# Substitutions in a minibinder against acyl carrier protein

The target is acyl carrier protein from Actinomycetota.

Target sequence: MSQVDRNVVVDVVRNQLADILEIDPSSINEGHSFADDLGADSIALIELVDCLEQEFSQTLPDFQFDDDDLVNLRTVADAVDYIVRAHG

Starting binder sequence: SERIRREAAEAIHEVFEKIAEEVLEEMREAGITDPEVIREVRTEILYPDLLVMRRVLRRIDFVEYLRSNN

Predicted starting complex, target first:
């Protein structure tokens, strides 16, 4: 029961990120870079990481982003793919 | 508490913003002004900022957890 629909993950990440950045979720693309395209700073990103850990721990107990993997989460797709692979 | 977490995150972010400003100023003085290079440098500083922030916030959460369960 750890598998997850990638489209659902995309929607959750987009909605959380939109709330944090105070923008319309429809303006967020999977290819967008958090920093370069969306202007997210470290405060926004830590909030996103915390929210996603809370959300996806409900479907995969103890889900967390590994510290060593955080440096590779540059785009929305990177975060989505990480979450999908963890459930996988 | 949320207040303590927010204050710590803001303090860490401000230190890393100062680091970024100093790095970019040194680069400008050396003639490095390409906007794409500047954007990559800012991105490279963002992730150490995030990692330090995450570790500090986890310690704050742990200390507060211990106090609420004393």
């Amino acid at each position: 029961m750890s598998q997850v629909d990638r489209n659902v993950v995309v929607d959750v990440v987009r909605n959380q990120l939109a709330d944090i950045l105070e923008i319309d979720p429809s303006s967020i693309n999977e290819g967008h870079s958090f920093a370069d395209d969306l202007g997210a700073d470290s405060i926004a990103l830590i909030e996103l990481v915390d929210c996603l850990e809370q959300e996806f721990s409900q479907t995969l107990p103890d889900f967390q982003f590994d510290d060593d993997d955080l440096v590779n989460l540059r785009t929305v797709a990177d975060a989505v793919d990480y979450i999908v692979r963890a459930h996988g | 508490s949320e207040r303590i977490r927010r204050e710590a995150a803001e303090a860490i972010h401000e230190v890393f913003e100062k680091i970024a400003e100093e790095v970019l100023e040194e680069m400008r003085e050396a003639g490095i002004t390409d906007p794409e290079v500047i954007r990559e440098v800012r991105t490279e500083i963002l992730y150490p900022d995030l990692l330090v922030m995450r570790r500090v916030l986890r310690r704050i959460d742990f200390v507060e957890y211990l106090r609420s369960n004393n």

Every structure described here, and every gain, loss or tie in binding, is a computational estimate rather than a measurement.

## Round 1: L51E

Q: Binder L51, in helix 2, rests against target D67. What verdict would you give L51E for predicted binding?

A: Very unfavourable; predicted binding drops sharply, and the starting design remains the parent sequence. The variant cannot be placed reliably on the target. Repulsion between the new glutamate and target D67 is a likely cause.

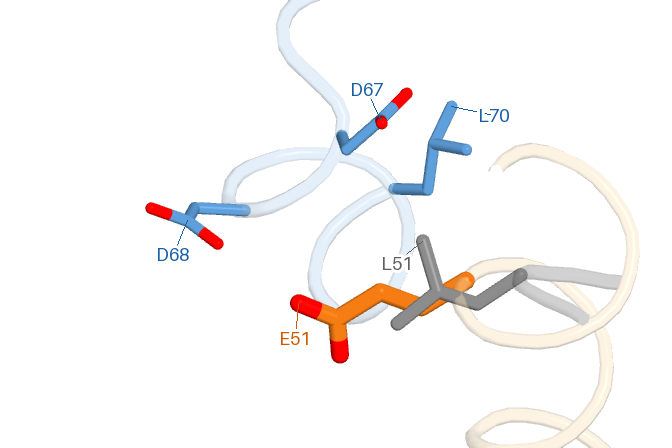
L51E beside target D67, D68 and L70, with the old side chain gray, the new one orange and target residues blue. Only one of the repeated predictions is pictured each time, with dashes for its possible hydrogen bonds; the description keeps to bonds found in a majority of the models.

## Round 2: H13N

Q: Binder H13, in helix 1, touches target D41 and I43 and hydrogen-bonds to S42. Would H13N strengthen the modelled grip?

A: Yes, predicted binding strengthens, and H13N is kept. Asparagine preserves the contacts with target S42 and I43 but leaves D41, while binder L51 gains contact with target V71. A smaller polar side chain may fit more comfortably here.

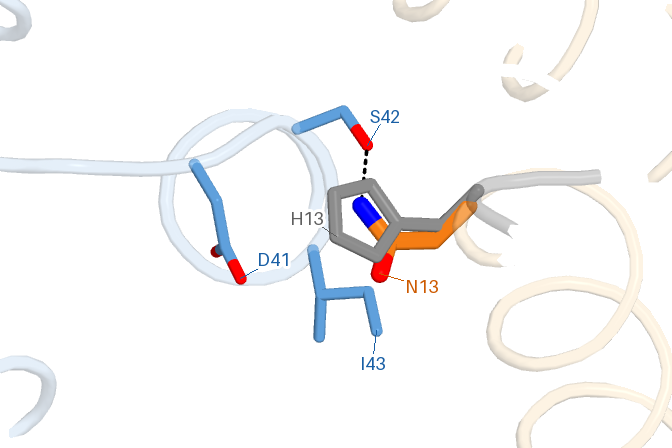
H13N beside target D41, S42 and I43.

## Round 3: M53I

Q: Binder M53, in helix 2, lies across target S42, I43 and I46. Does M53I reduce the predicted hold?

A: Yes, the predicted hold is reduced, so the parent sequence stays. Isoleucine reaches only target I46. Hydrogen bonds from binder N13 to target S42 and binder R58 to target Q64 disappear, although the backbone of binder L46 gains one to target S42. The shorter, branched side chain may cover this patch less well in the present sequence.

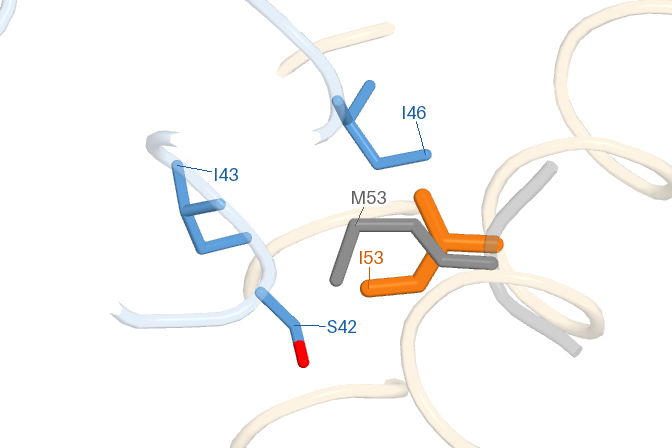
M53I with target S42, I43 and I46.

## Round 4: M53V/R55E/R58M

Q: In helix 2, binder M53 covers target S42, I43 and I46. Binder R55 and R58 form salt bridges with target D67, and R58 also hydrogen-bonds to target Q64. Is M53V/R55E/R58M predicted to improve on the parent sequence?

A: No, it is a large predicted step backward and is dropped. No dependable complex emerges. Removing positive charges and adding a negative one near target D67 probably hurts, but the substitutions cannot be judged separately.

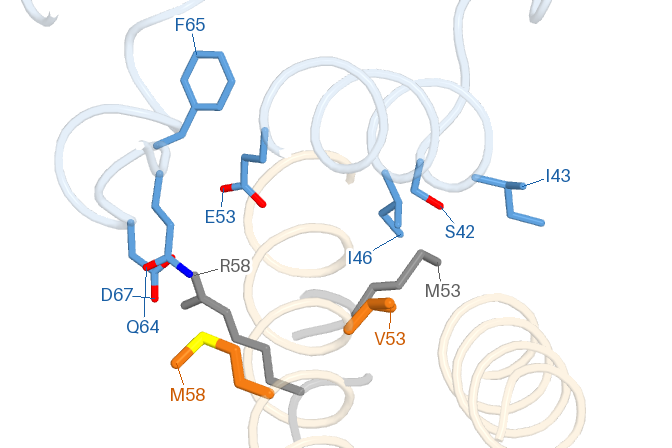
M53V and R58M with target S42, I43, I46, Q64 and D67.

## Round 5: R54E

Q: Binder R54, in helix 2, forms salt bridges with target E53 and D67, touches target I46 and L70, and hydrogen-bonds to the backbone of target F65. How would you judge R54E for predicted binding?

A: Strongly unfavourable; computed binding falls steeply, and arginine stays. The variant's placement is uncertain. Glutamate cannot donate that hydrogen bond, and it presumably repels the acidic residues that arginine attracts.

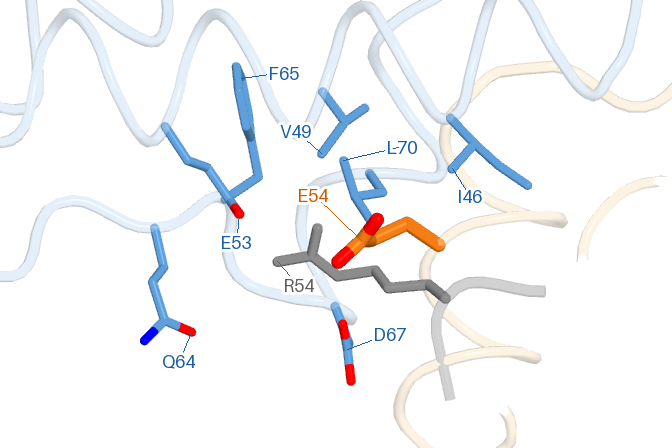
R54E among target I46, E53, F65, D67 and L70.

## Round 6: A9L/L51V/L57S

Q: Binder A9, in helix 1, grazes target I43. In helix 2, binder L51 meets target D67, L70 and V71, and binder L57 brushes target I46. Would A9L/L51V/L57S tighten the predicted grip?

A: No, the modelled grip weakens greatly, and the set is discarded. Binder L9 only skims target I43 and I46, binder S57 skims target D50, and binder V51 retains just target D67. Elsewhere, links to target D41, S42 and R74 are lost. Valine's shorter reach may contribute, though its effect is not isolated.

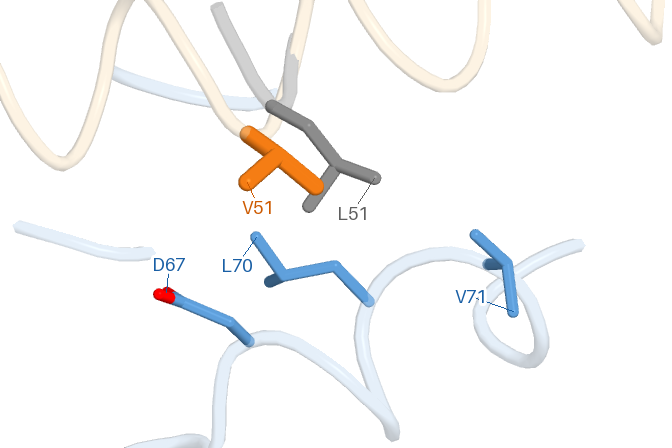
L51V beside target D67, L70 and V71.

## Round 7: D49Q/L51N/R54S

Q: Along helix 2, binder D49 hydrogen-bonds to target S42, binder L51 touches target D67, L70 and V71, and binder R54 bridges target E53 and D67. Does D49Q/L51N/R54S loosen the computed hold?

A: Yes, the predicted hold is far weaker, and the parent sequence stands. No trustworthy bound arrangement is found. Giving up both a nonpolar side chain and a positive charge is a plausible cause, with the share of each substitution unknown.

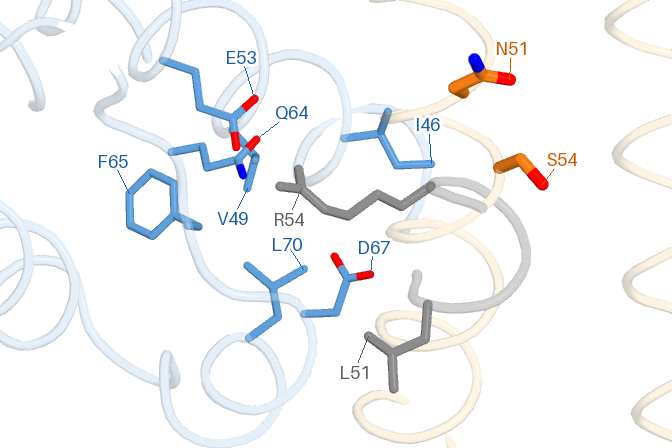
R54S and L51N near target E53, F65, D67 and L70.

## Round 8: R55M

Q: Binder R55, in helix 2, forms a salt bridge with target D67. Is R55M expected to be an improvement on the parent sequence?

A: No, it is a major predicted setback and is not kept. The variant has no convincing position on the target. Methionine cannot form the salt bridge and may sit poorly beside an acidic surface, but the contacts do not explain so large a loss.

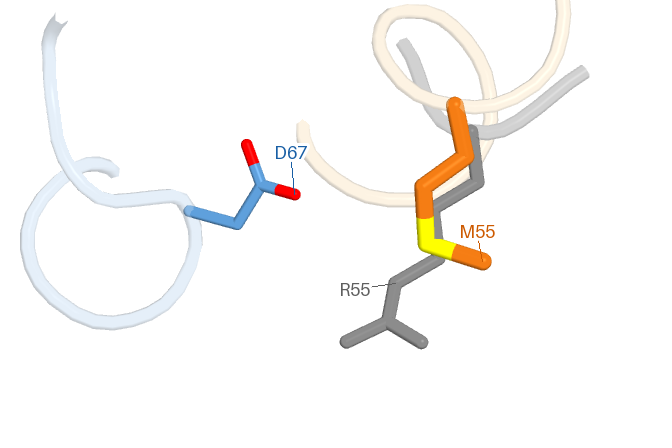
R55M beside target D67.

## Round 9: L50S

Q: Binder L50, in helix 2, sits against target L45 and I46. What is your verdict on L50S for predicted binding?

A: Very unfavourable; modelled binding goes far down, and leucine stays. The complex cannot be modelled with confidence. Small, polar serine probably leaves these hydrophobic target residues uncovered, forfeiting the benefit of shielding them from water.

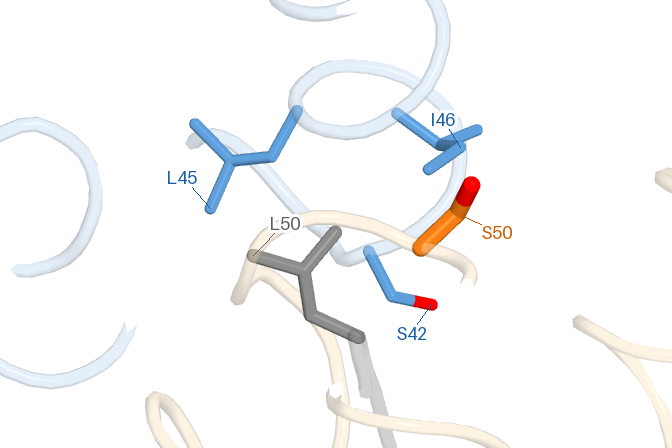
L50S, overlaid on the parent's pose, with target S42, L45 and I46.

## Round 10: E17Q/L46I/R55N

Q: Binder E17, in helix 1, makes no lasting contact. In helix 2, binder L46 touches target D41, S42 and L45, and binder R55 pairs with target D67. Would E17Q/L46I/R55N strengthen the predicted grip?

A: Yes, computed binding strengthens, and all three carry forward. Binder Q17 stays clear, binder I46 touches target S42, and binder N55 only grazes target D67. Binder Y47 and R54 gain contacts with target L45 and F65, respectively. Shedding a negative charge may suit this acidic target, but no substitution earns separate credit. The salt bridge at binder position 55 appears dispensable in this combination.

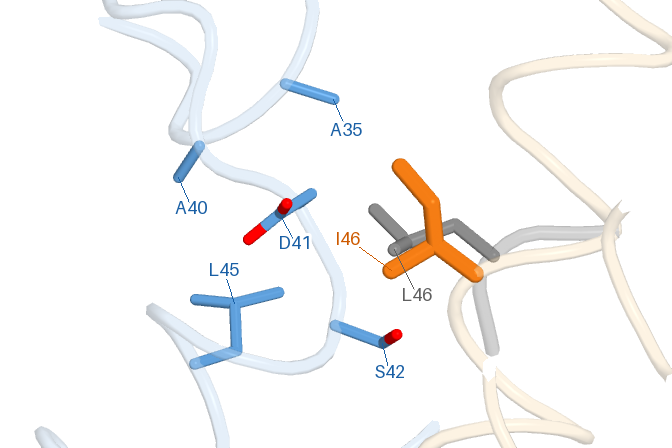
L46I near target A35, A40, D41, S42 and L45.

## Round 11: P48A

Q: Binder P48 lies within helix 2 and has no persistent contact with the target. Does P48A reduce the modelled hold?

A: No, the predicted hold becomes firmer, and P48A is adopted. Alanine makes no lasting contact either. Binder T43 and L50 gain contacts with target R74 and L70, respectively, while binder L51, R54 and R58 lose some interactions. Proline interrupts helical hydrogen bonding, so alanine may help indirectly by making the helix more regular.

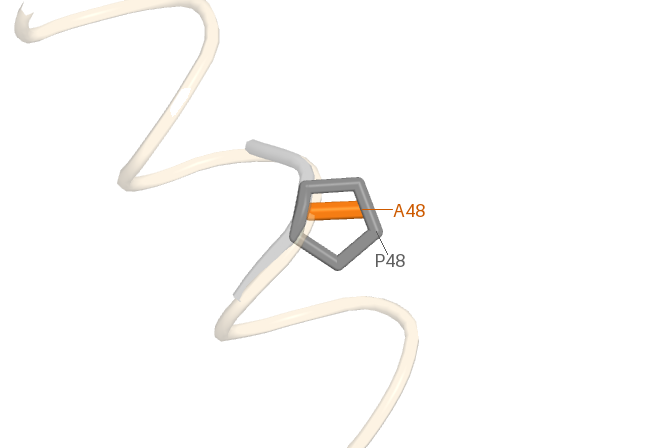
P48A, with no target residue near enough to draw.

## Round 12: L50F

Q: Binder L50 now touches target L45, I46 and L70. Is L50F predicted to improve on the parent sequence?

A: Yes, it is a predicted improvement and is kept. Phenylalanine retains those partners and adds target S42 and V49, while neighbouring binder residues trade some contacts. The larger ring probably fills this hydrophobic patch more completely, which also fits serine's poor showing.

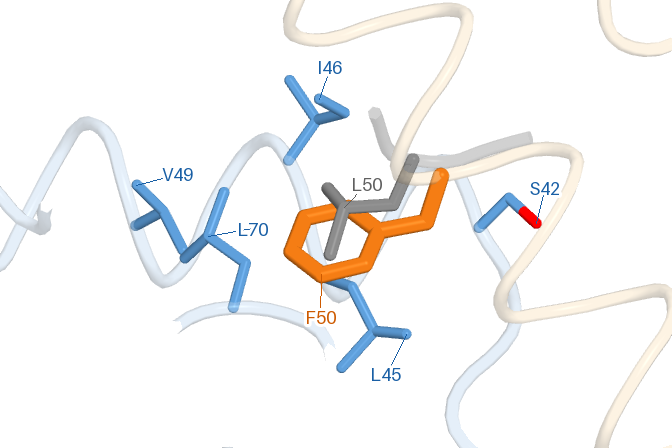
L50F among target S42, L45, I46, V49 and L70.

## Round 13: Y47F

Q: Binder Y47, in helix 2, lies against target L45, L73 and R74 and hydrogen-bonds to the backbone of L73. What verdict does Y47F earn for predicted binding?

A: Unfavourable; predicted binding goes down, so tyrosine stays. Phenylalanine still meets target L45 and R74 but loses both the contact and the hydrogen bond with L73. Only the hydroxyl differs, which suggests that it fastens the ring to this target loop.

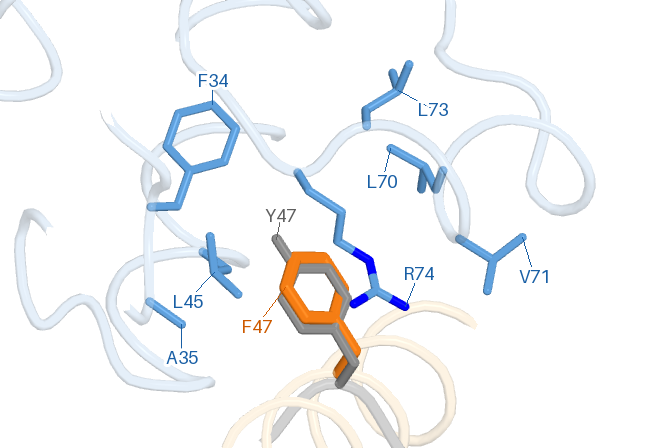
Y47F near target L45, L73 and R74.

## Round 14: R39L/E44M/L51F

Q: In helix 2, binder R39 and E44 form salt bridges with target D36 and R74, respectively, and binder L51 touches target L70 and V71. Would R39L/E44M/L51F strengthen the computed grip?

A: No, the predicted grip weakens, and none is kept. Binder L39 touches target D36 without a salt bridge, binder M44 disengages, and binder F51 meets target D67 instead. Binder L57 also leaves target I46. Lost charge pairing and a poorly fitting ring could both contribute.

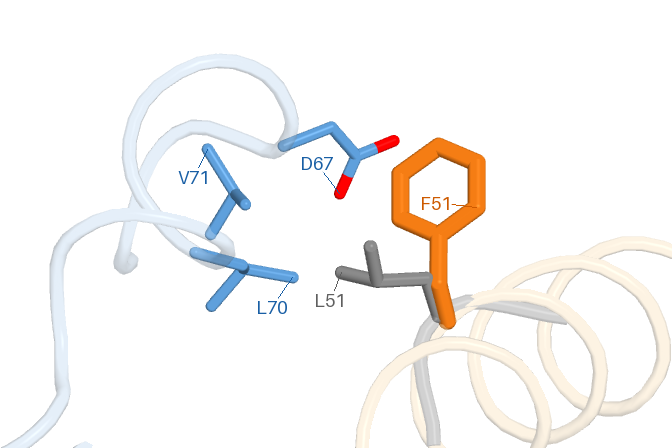
L51F with target D67, L70 and V71.

## Round 15: R58L

Q: Binder R58, in helix 2, hydrogen-bonds to target Q64 and pairs with target D67. Does R58L lessen the predicted hold?

A: No, the modelled hold is essentially unaffected, and the parent sequence is retained. Leucine merely brushes target D67. Arginine's polar contacts may bring little net benefit here, perhaps because water serves its partners equally well.

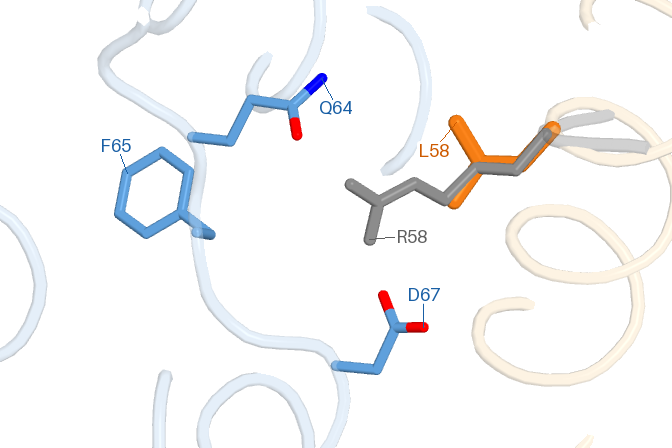
R58L beside target Q64, F65 and D67.

## Round 16: A9E/F50L/R58E

Q: Binder A9 has no regular partner, binder F50 covers target S42, L45, I46, V49 and L70, and binder R58 engages target Q64 and D67. Is A9E/F50L/R58E predicted to outdo the parent sequence?

A: No, it is a predicted step backward and is set aside. Neither glutamate engages the target, and binder L50 misses target S42 and V49. Among other shifts, binder R39 loses its salt bridge with target D36. Undoing round 12 probably contributes, and the added negative charge may too.

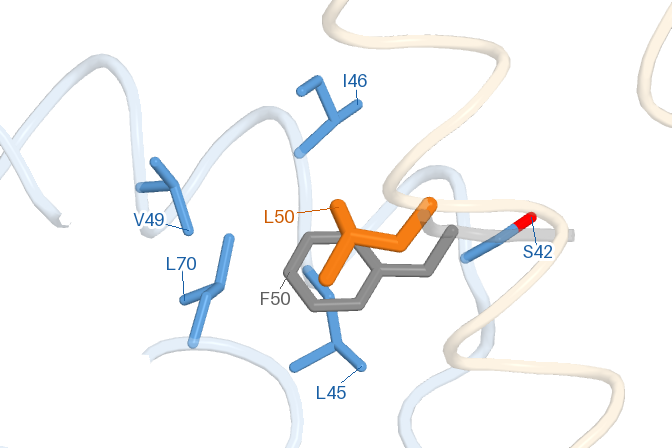
F50L among target S42, L45, I46, V49 and L70.

## Round 17: D49A/M53I/N55K

Q: In helix 2, binder D49 hydrogen-bonds to target S42, binder M53 spans target S42, I43 and I46, and binder N55 has no stable partner. How would you rate D49A/M53I/N55K for predicted binding?

A: Favourable; computed binding goes up, and this becomes the parent sequence. Binder A49 and K55 only graze target S42 and D67, respectively, and binder I53 touches just target I46. These sparser contacts do not explain the gain. A more positive charge or alanine's preference for helices may help. Since M53I alone fares worse in round 3, its cost may be offset here or depend on its surroundings.

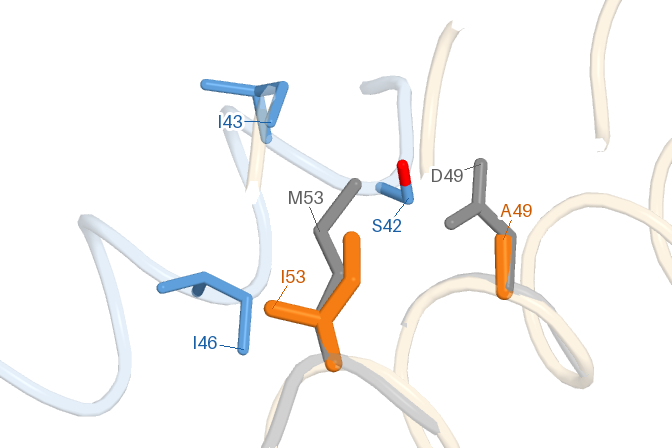
M53I and D49A with target S42, I43 and I46.

## Round 18: Q17E

Q: Binder Q17, in helix 1, makes no sustained contact. Would Q17E strengthen the modelled grip?

A: No, predicted binding stays roughly level, and glutamine remains. The glutamate lies near the like charge of target D41, but any repulsion seems too small to matter. This also cautions against crediting E17Q for round 10.

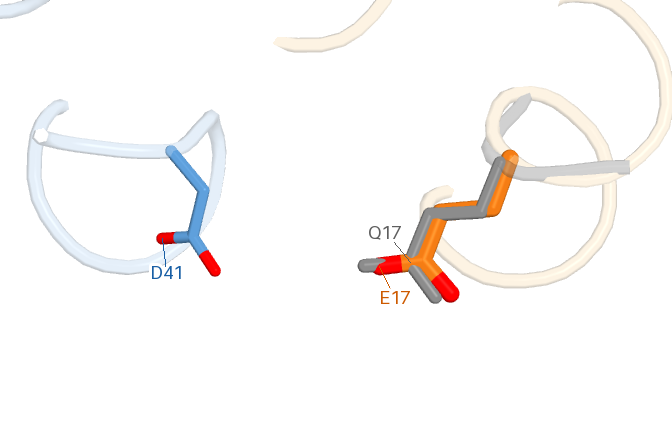
Q17E near target D41.

## Round 19: N13D

Q: Binder N13, in helix 1, hydrogen-bonds to target S42 and touches target I43. Does N13D reduce the predicted hold?

A: No, the computed hold is about the same, and asparagine stays. Aspartate preserves both interactions, suggesting that size and the ability to accept a hydrogen bond matter more here than charge.

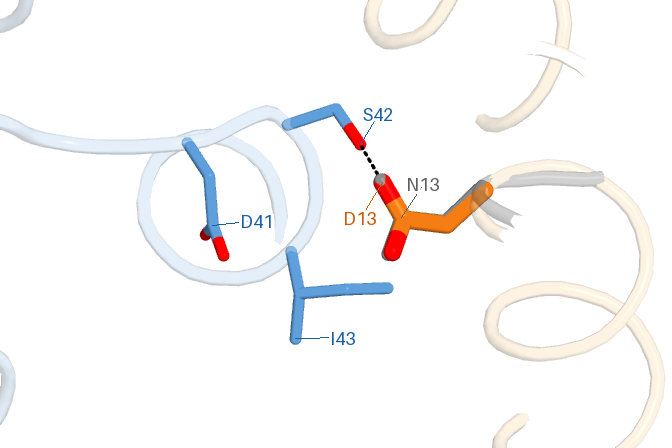
N13D beside target D41, S42 and I43.

## The resulting design

The best design comes from round 17 and is predicted to bind far better than the start. Relative to the starting sequence, it carries H13N/E17Q/L46I/P48A/D49A/L50F/M53I/R55K.

Final binder sequence: SERIRREAAEAINEVFQKIAEEVLEEMREAGITDPEVIREVRTEIIYAAFLVIRKVLRRIDFVEYLRSNN

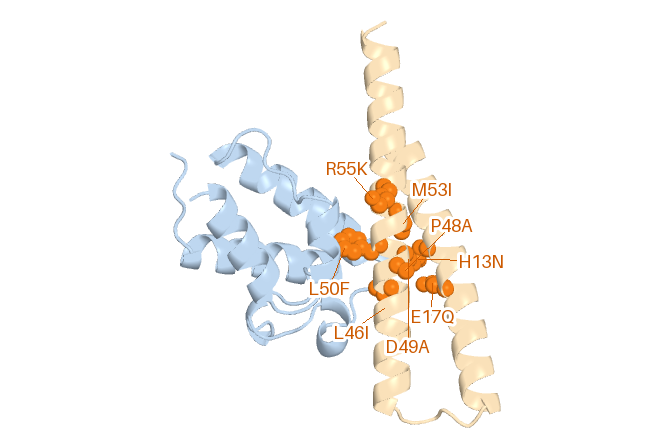
The final complex, with the target pale blue, the binder pale orange and side chains that differ from the start as orange spheres.

## What this target wants from a binder

The predictions favour a helix with a hydrophobic centre flanked by complementary charges. At binder position 50, phenylalanine does better than leucine over target L45, I46, V49 and L70. Binder position 47 prefers tyrosine, whose hydroxyl reaches the backbone of target L73, and leucine at binder position 51 suits target L70 and V71. Binder R54 supplies a positive charge between target E53 and D67. The salt bridges of binder R39 and E44 may also help, although neither is tested alone.

Around this core, the predictions favour a small hydrogen-bonding residue, asparagine or aspartate, at binder position 13, and alanine over proline at 48. Binder position 58 tolerates leucine, while 55 accepts arginine and, alongside other substitutions, asparagine or lysine.

The predictions argue against glutamate at binder position 51 or 54, a small polar residue at 50, methionine at 55, and losing the hydroxyl at 47. Negative charge appears most costly facing target E53 and D67, and has little predicted effect at binder positions 13 and 17.